# Editing a minibinder against trafficking protein particle complex subunit 6B

The site on trafficking protein particle complex subunit 6B posed a mixed chemical problem. A binder had to cover hydrophobic helical surfaces, accommodate the arginines and lysines around them, and satisfy the backbone of an exposed strand. Nothing was measured: all structures and outcomes here came from computational prediction.

Target sequence: MSEEILFDCLHAEIVNYCLDGNKEHDLATLEYIGFTTGYRLIERLTRESPRFKDELETMKFICTDFWTLIYKKQVDNLRTNNHGMYVVQDKAFRFLTRISPGTKQLEHAPKFVAFTCGLVRGALSNLGINSTVTAEVQSIPACKFHIEVNRN

Starting binder sequence: MLSEEEKEALLRFYRIMVEKDGVDPDFVSELLSPFLDEEYPGDKNLYWEEDDDDDDDDGFRVFRLRRRQ

Co-folded model of the target and the binder:
Amino acid sequence: MSEEILFDCLHAEIVNYCLDGNKEHDLATLEYIGFTTGYRLIERLTRESPRFKDELETMKFICTDFWTLIYKKQVDNLRTNNHGMYVVQDKAFRFLTRISPGTKQLEHAPKFVAFTCGLVRGALSNLGINSTVTAEVQSIPACKFHIEVNRN
Amino acid sequence: MLSEEEKEALLRFYRIMVEKDGVDPDFVSELLSPFLDEEYPGDKNLYWEEDDDDDDDDGFRVFRLRRRQ
Repeated sequence: MSEEILFDCLHAEIVNYCLDGNKEHDLATLEYIGFTTGYRLIERLTRESPRFKDELETMKFICTDFWTLIYKKQVDNLRTNNHGMYVVQDKAFRFLTRISPGTKQLEHAPKFVAFTCGLVRGALSNLGINSTVTAEVQSIPACKFHIEVNRN
Repeated sequence: MLSEEEKEALLRFYRIMVEKDGVDPDFVSELLSPFLDEEYPGDKNLYWEEDDDDDDDDGFRVFRLRRRQ
């Protein structure tokens, strides 16, 4: 068993705590900036496209075309329970690849991730899907984005 | 084409990441470039494949991207 895996899991727990814990002014601002940006970006990406068939196809588009536009790569997998919960995993999330274990840059990881959570929420909102997007960092640079579709 | 409000929002993001967090300016600029250029770099050699495996006891369906070659 690699000690690097255990070390990375500890770092992911610290980052998850920061993202789950408190609203800081900067995190909310970054998420909102992401929301407005994602809303407009998806609008341009889908301007000449038909509406997606269903919610799953919408999430697949987010994981491929939208992700590639922003991060120049695709996600590694997409999971769903078919009841409005989706999990998107990127094993080499671009914003986290610059963070070395044990550096003080780790404390800034929530800011990098908050913008992305906003991007996804905004894109989905433009496509008619209200959602709550949170992130989990199991090991740097891997990141999971939890998307819960809201039915109101 | 971005509105002035969207341009200002991206500038705020840039300042936060570069000036407060010390992230490499070239990295942040590269990340923001798609928003400025509005180009879509599609990859038509990709397709989704659903896993049928037994690891999804919780009822989750799993999809992975594969590349045609």

The 69-residue binder began with its first helix against target Leu30, Ile33 and Phe115, and its second against target Phe95 and Leu119. Its two strands lay along target Thr64, Gln74 and Leu78 through Thr80. Each step edited the parent sequence, meaning the best binder up to that point. Edited residues always belong to the binder.

## Step 1: Asp21 to Gly and Phe63 to Tyr

Asp21, in the first helix, touched target His108 and formed a salt bridge with target Lys111. Phe63, in the second strand, lay against target Leu56, Lys60 and Leu78. Replacing them with Gly and Tyr reduced predicted binding, and the binder could not be placed reliably. Either the lost charge or a hydroxyl among leucines could have been responsible.

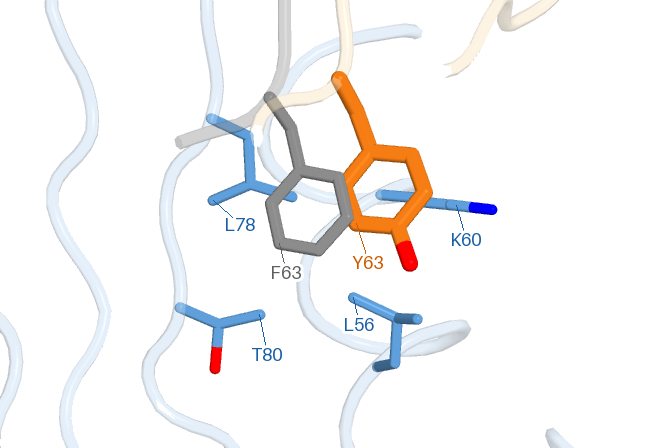
Phe63 to Tyr beside target Leu56, Lys60 and Leu78, with the old side chain gray, the new one orange and target residues blue. Only one of the repeated predictions is pictured each time, with dashes for its possible hydrogen bonds; some don't hold up in repeat predictions, and the text doesn't count them.

## Step 2: Leu31 to Gln and Tyr40 to Val

Leu31, in the second helix, rested on target Phe95, while loop residue Tyr40 touched target Leu45 and hydrogen-bonded to target Asp65. With Gln and Val in their places, predicted binding was essentially unchanged, and the parent sequence stayed. Gln31 reached target Phe112 as well as Phe95, and Val40 met target Thr68. Salt bridges to target Arg44 and Arg94 disappeared, so gains and losses may have cancelled.

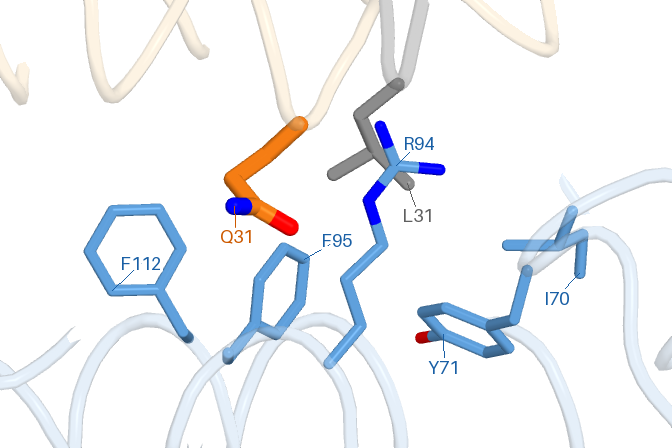
Leu31 to Gln near target Arg94, Phe95 and Phe112.

## Step 3: Glu6 to Asp and Asp21 to Glu

These edits shortened one acid of the first helix and lengthened another. Glu6 had paired with target Arg40, and Asp21 with target Lys111. Predicted binding remained about the same, so neither edit was kept. Both salt bridges survived, suggesting some tolerance of length when the charge was preserved.

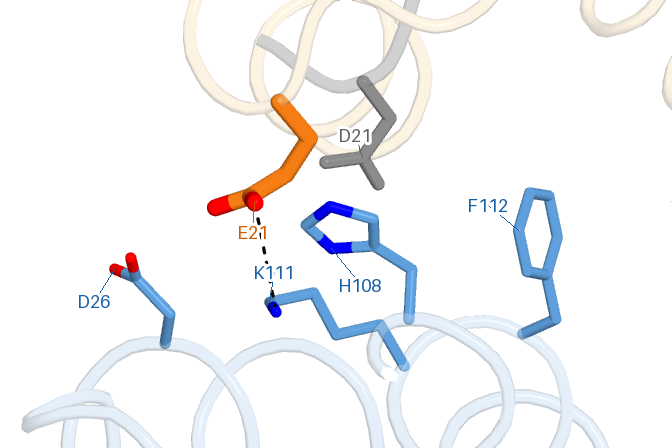
Asp21 to Glu with target Asp26, His108 and Lys111.

## Step 4: Phe13 to Asp and Pro41 to Thr

Phe13 of the first helix sat among target Leu30, Ile33 and Phe115, and loop residue Pro41 touched target Thr68 and Leu69. The polar replacements left predicted binding roughly unchanged and were not adopted. Neither held a steady contact, and the binder shifted, bringing its second helix against target Leu10. Because the arrangement differed, this result did not show that the original contacts were dispensable.

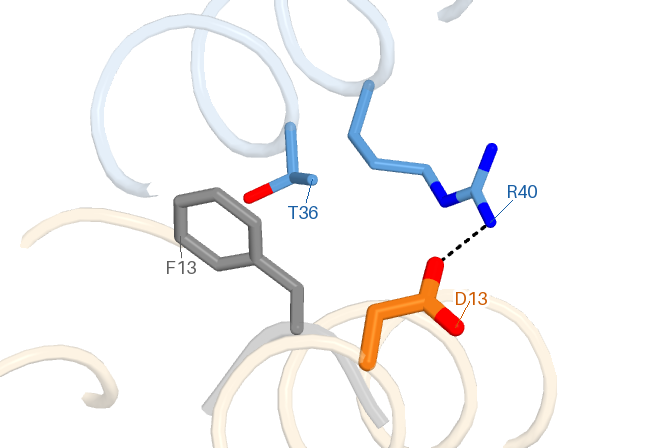
Phe13 to Asp near target Thr36 and Arg40, with the old binder superimposed on the new pose.

## Step 5: Asp21 to Glu, Leu31 to Gln and Gly42 to Val

Asp21 contacted target His108 and Lys111, Leu31 contacted target Phe95, and loop residue Gly42 had no consistent partner. Together the edits improved predicted binding, giving a new parent sequence.

Glu21 kept the salt bridge and added a hydrogen bond to target His25. Gln31 spanned target Phe95 and Phe112, while Val42 grazed target Asp65. The first two edits had each appeared in a neutral pair, so the gain may have come from Val42 or from the combination.

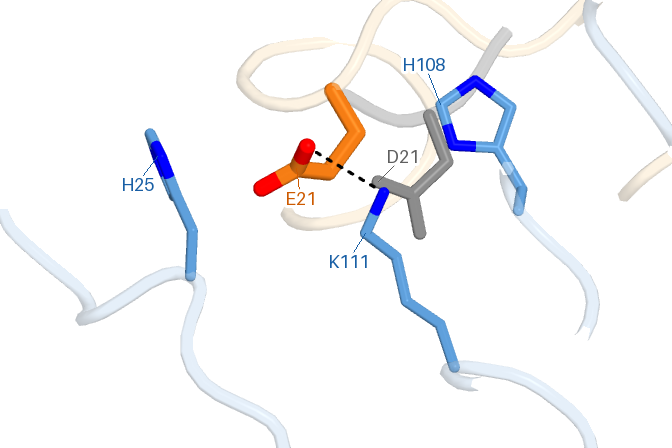
Asp21 to Glu near target His25, His108 and Lys111, with the old binder superimposed on the new pose.

## Step 6: Gly22 to Glu and Asp26 to Leu

Gly22 lay between the binder's helices without a steady target contact, and binder Asp26, in the second helix, sat near the like charge of target Glu3. Predicted binding was greatly reduced by the pair, which was discarded. No dependable complex emerged, even though a possible repulsion had been removed. Perhaps the turn needed glycine's backbone freedom, but the contacts did not explain the loss.

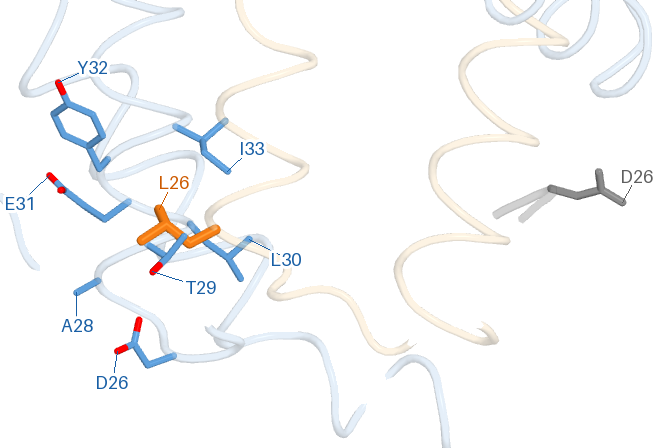
Binder Asp26 to Leu, overlaid on the earlier pose near target Thr29, Leu30 and Ile33.

## Step 7: Tyr40 to Val and Val62 to Phe

Tyr40 now leaned on target Leu69 and Lys72, and Val62, in the second strand, on target Arg79. Shrinking the first and enlarging the second improved predicted binding, and both edits were carried forward.

Val40 only brushed the target, while Phe62 stayed on target Arg79, where a ring could offer a broader surface to the flat, charged side chain. Elsewhere, binder Gln31 gained a hydrogen bond to the backbone of target Phe95, and binder Glu39 paired with target Arg44. The contributions of the two edits were not separated.

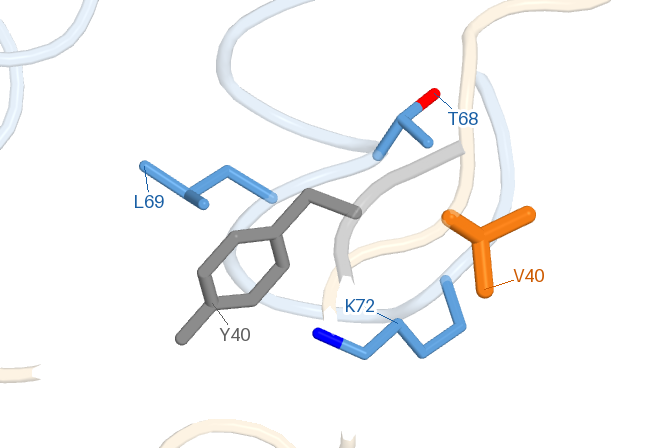
Tyr40 to Val beside target Thr68, Leu69 and Lys72.

## Step 8: Leu65 to Phe

Leu65, in the second strand, lay against target Thr64 and Gln74. Phe reduced predicted binding, so Leu stayed. The ring retained those partners and also reached target Val75. The contacts gave no clear reason for the decline, although a rigid ring may have fitted this surface less comfortably.

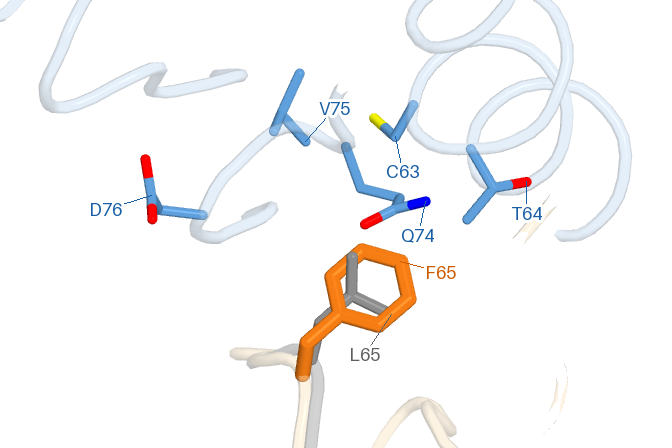
Leu65 to Phe with target Thr64, Gln74 and Val75.

## Step 9: Ala9 to Tyr, Leu46 to Met and Arg61 to Leu

Ala9, in the first helix, scarcely reached target Ile33, Thr36 and Thr37. In the strands, Leu46 touched target Gln74, and Arg61 shared a backbone hydrogen bond with target Thr80. Predicted binding was reduced, and the set was dropped.

Tyr9 covered target Thr36, Thr37 and Arg40, and the strand replacements kept their partners. Binder Glu6, however, lost contacts with target Arg40 and Leu41. Crowding by tyrosine was one possible cause, though no edit was isolated.

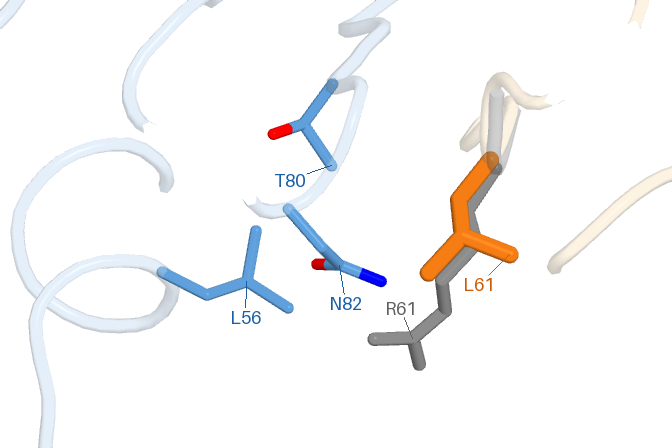
Arg61 to Leu near target Leu56, Thr80 and Asn82.

## Step 10: Phe27 to Leu

From the second helix, Phe27 reached target Phe95, Arg98, Ile99, Gln105 and Phe112. The edit to Leu reduced predicted binding and was not retained. Only target Gln105 and Phe112 remained in contact, suggesting that this broad patch called for the ring's area as well as its hydrophobicity.

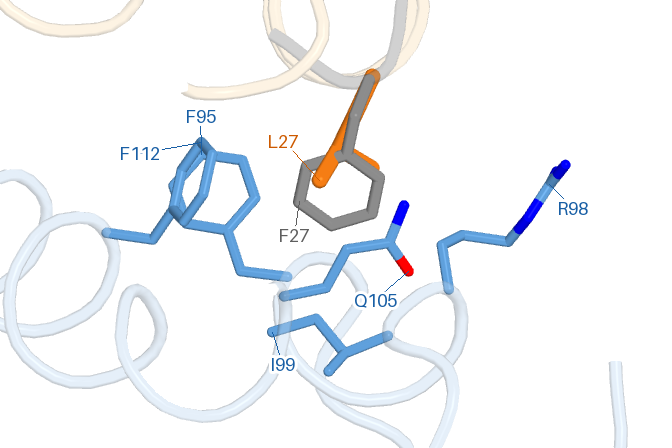
Phe27 to Leu among target Phe95, Arg98, Ile99, Gln105 and Phe112.

## Step 11: Val23 to Leu and Phe60 to Thr

Both positions were in loops, Val23 against target His108 and Phe60 across target Arg79, Thr80 and Asn81. A large reduction in predicted binding ruled the pair out. Leu23 added target Phe112, but Thr60 held only target Arg79, and binder Phe27 and Gln31 lost interactions with target Phe95. Reduced coverage of the strand, disturbance of the second helix, or both could account for this.

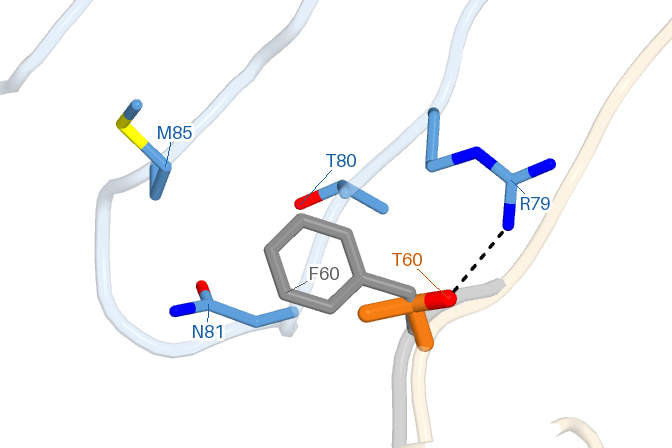
Phe60 to Thr beside target Arg79, Thr80, Asn81 and Met85.

## Step 12: Gln31 to Asn, Asp37 to Trp and Phe60 to His

Gln31 hydrogen-bonded to the backbone of target Phe95, loop residue Asp37 skimmed target Lys72, and Phe60 covered target Arg79 through Asn81. These edits sharply reduced predicted binding and were abandoned. With no reliable placement to inspect, a shortened amide, a bulky loop residue and a more polar ring all remained possible causes.

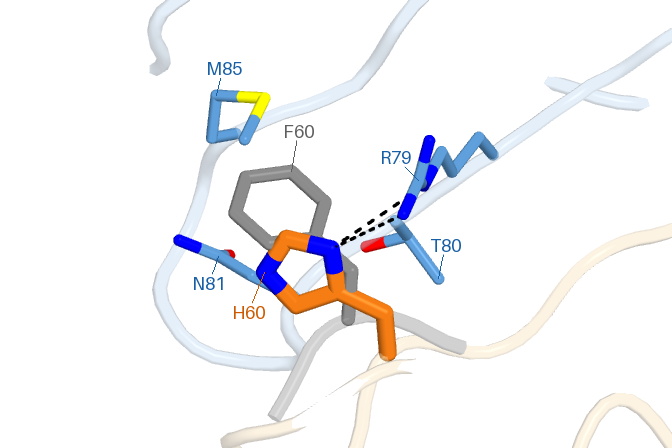
Phe60 to His with target Arg79, Thr80, Asn81 and Met85.

## Step 13: Glu6 to Arg and Leu65 to Lys

Glu6 touched target Arg40 and Leu41 and formed a salt bridge with target Arg44, while Leu65 rested on target Thr64 and Gln74. Making both basic greatly reduced predicted binding, so the parent sequence stood.

Arg6 lost the salt bridge and ended up near the positive charge of target Lys72. Lys65 hydrogen-bonded to target Gln74 and Asp76 but left target Thr64. Charge reversal beside a basic surface was a plausible cause, though Lys65 may have contributed.

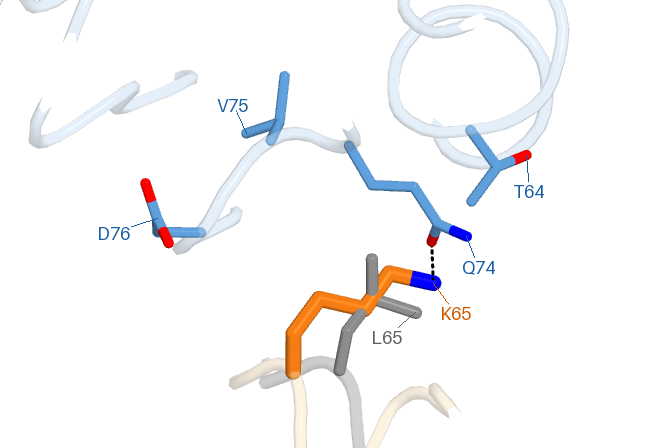
Leu65 to Lys near target Thr64, Gln74 and Asp76.

## Step 14: Gln31 to Leu

This edit restored the starting residue where Gln31 touched target Phe95 and Phe112 and bonded to the former's backbone. Predicted binding was reduced, and Gln was kept. Leu preserved the packing and added target Arg98, but its side chain could not make the hydrogen bond. That bond probably mattered, which would also fit step 2, where Gln31 lacked it and no gain appeared.

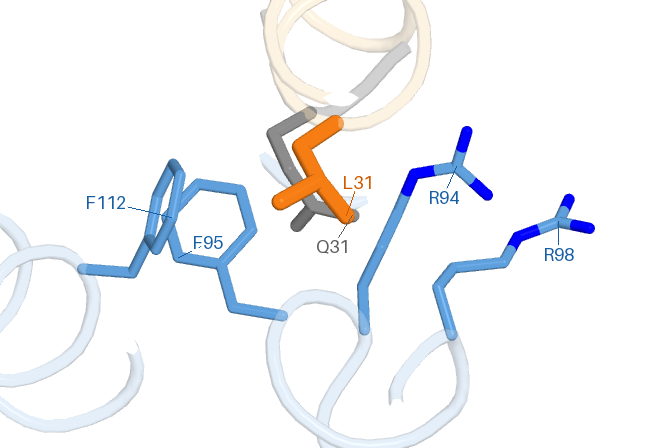
Gln31 to Leu among target Arg94, Phe95, Arg98 and Phe112.

## Step 15: Pro34 to Val

Pro34, in the second helix, touched target Arg94, and its backbone hydrogen-bonded to target Lys72. With Val, predicted binding was reduced, and the edit was set aside. Val34 found no lasting partner, and the binder moved toward target Tyr17 and Tyr32. Proline may have maintained a local shape that seated the helix.

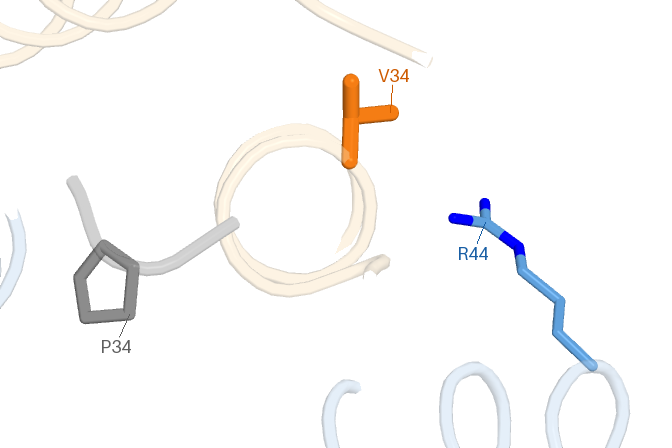
Pro34 to Val near target Arg44, with the old binder superimposed on the new pose.

## Step 16: Met1 to Ser, Glu21 to Ala and Glu38 to Asp

Met1 and Glu38 made only glancing contact with target Arg44 and Lys72, respectively, whereas Glu21 formed a salt bridge with target Lys111. The combination reduced predicted binding severely and was rejected. The binder's position became uncertain, as in step 1, which also removed the acid at position 21. This pointed to the salt bridge, although other edits were present both times.

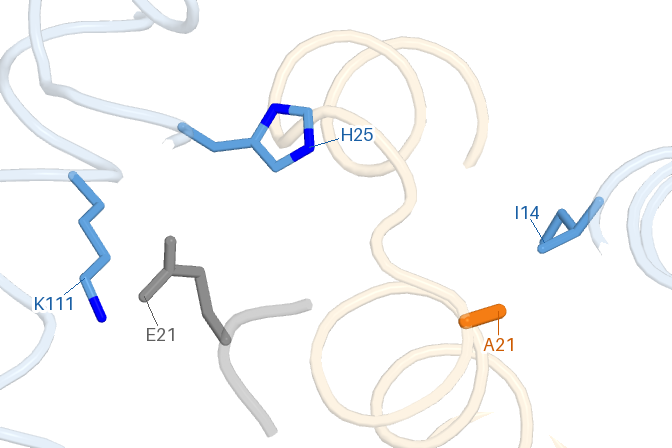
Glu21 to Ala, overlaid on the earlier pose near target Ile14, His25 and Lys111.

## Step 17: Ala9 to Leu

The methyl group of Ala9 lay just within reach of target Ile33, Thr36 and Thr37. Extending it to Leu improved predicted binding, and the edit joined the parent sequence.

Leu9 settled against target Thr36 and Thr37. Binder Glu5 paired with target Arg40 and binder Leu10 met target Phe115, although binder Glu6 and Phe27 lost some contacts. Leucine probably filled spare room between the helices. Similar losses had accompanied Tyr9 in step 9, so they alone could not explain that earlier decline.

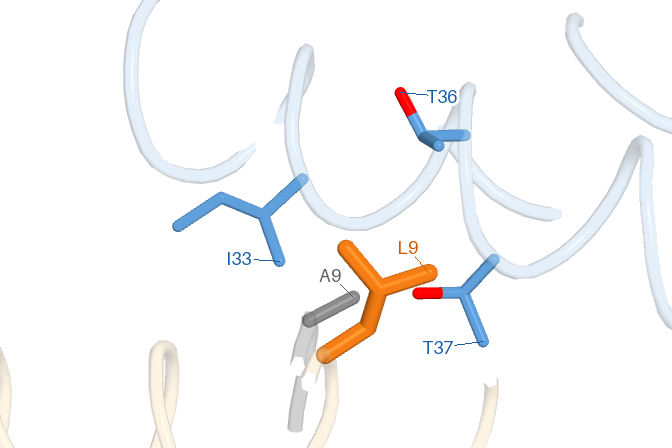
Ala9 to Leu beside target Ile33, Thr36 and Thr37.

## Step 18: Glu6 to His, Met17 to Leu and Arg61 to Ala

Glu6 paired with target Arg44, Met17 of the first helix lay among target Leu30, Lys111 and Phe112, and Arg61 bonded through its backbone to target Thr80. Predicted binding was greatly reduced, and none of the edits was kept. No trustworthy arrangement remained. Losing the acid would fit step 13, but altered packing or a less stable strand could also have contributed.

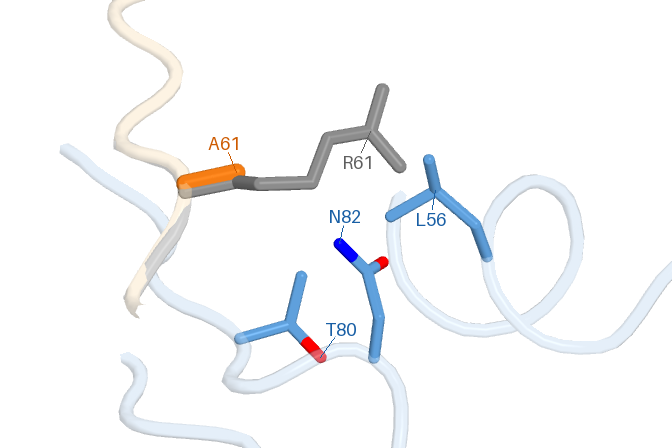
Arg61 to Ala near target Leu56, Thr80 and Asn82.

## The resulting design and the target's preferences

The best design came from step 17, with predicted binding greatly improved over the start. It carried Ala9 to Leu, Asp21 to Glu, Leu31 to Gln, Tyr40 to Val, Gly42 to Val and Val62 to Phe.

Final binder sequence: MLSEEEKELLLRFYRIMVEKEGVDPDFVSEQLSPFLDEEVPVDKNLYWEEDDDDDDDDGFRFFRLRRRQ

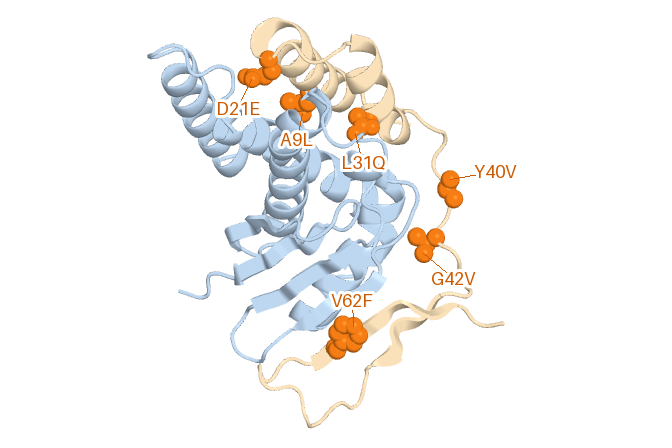
The final complex, with the target pale blue, the binder pale orange and side chains that differ from the start as orange spheres.

The predictions most directly favored the binder residues tested singly: Leu9 against the target's threonines, aromatic Phe27 near target Phe112, Gln31 bonded to the backbone of target Phe95, Pro34 in the second helix, and Leu over Phe at position 65. Grouped edits gave weaker support for acids at binder positions 6 and 21, facing target Arg44 and Lys111, for Phe60 and Phe62 along the target strand, and for Val40 and Val42 in the loop. Binder Phe13, Met17, Phe35, Trp48 and Phe63 supplied further hydrophobic packing in the model, though none was tested alone.

Overall, the predictions favored fitted hydrophobic side chains, intact strand pairing and acids facing the target's basic rim. They disfavored variants that removed those acids, shrank the rings at binder positions 27 or 60, or replaced binder Pro34 or, less certainly, Gly22.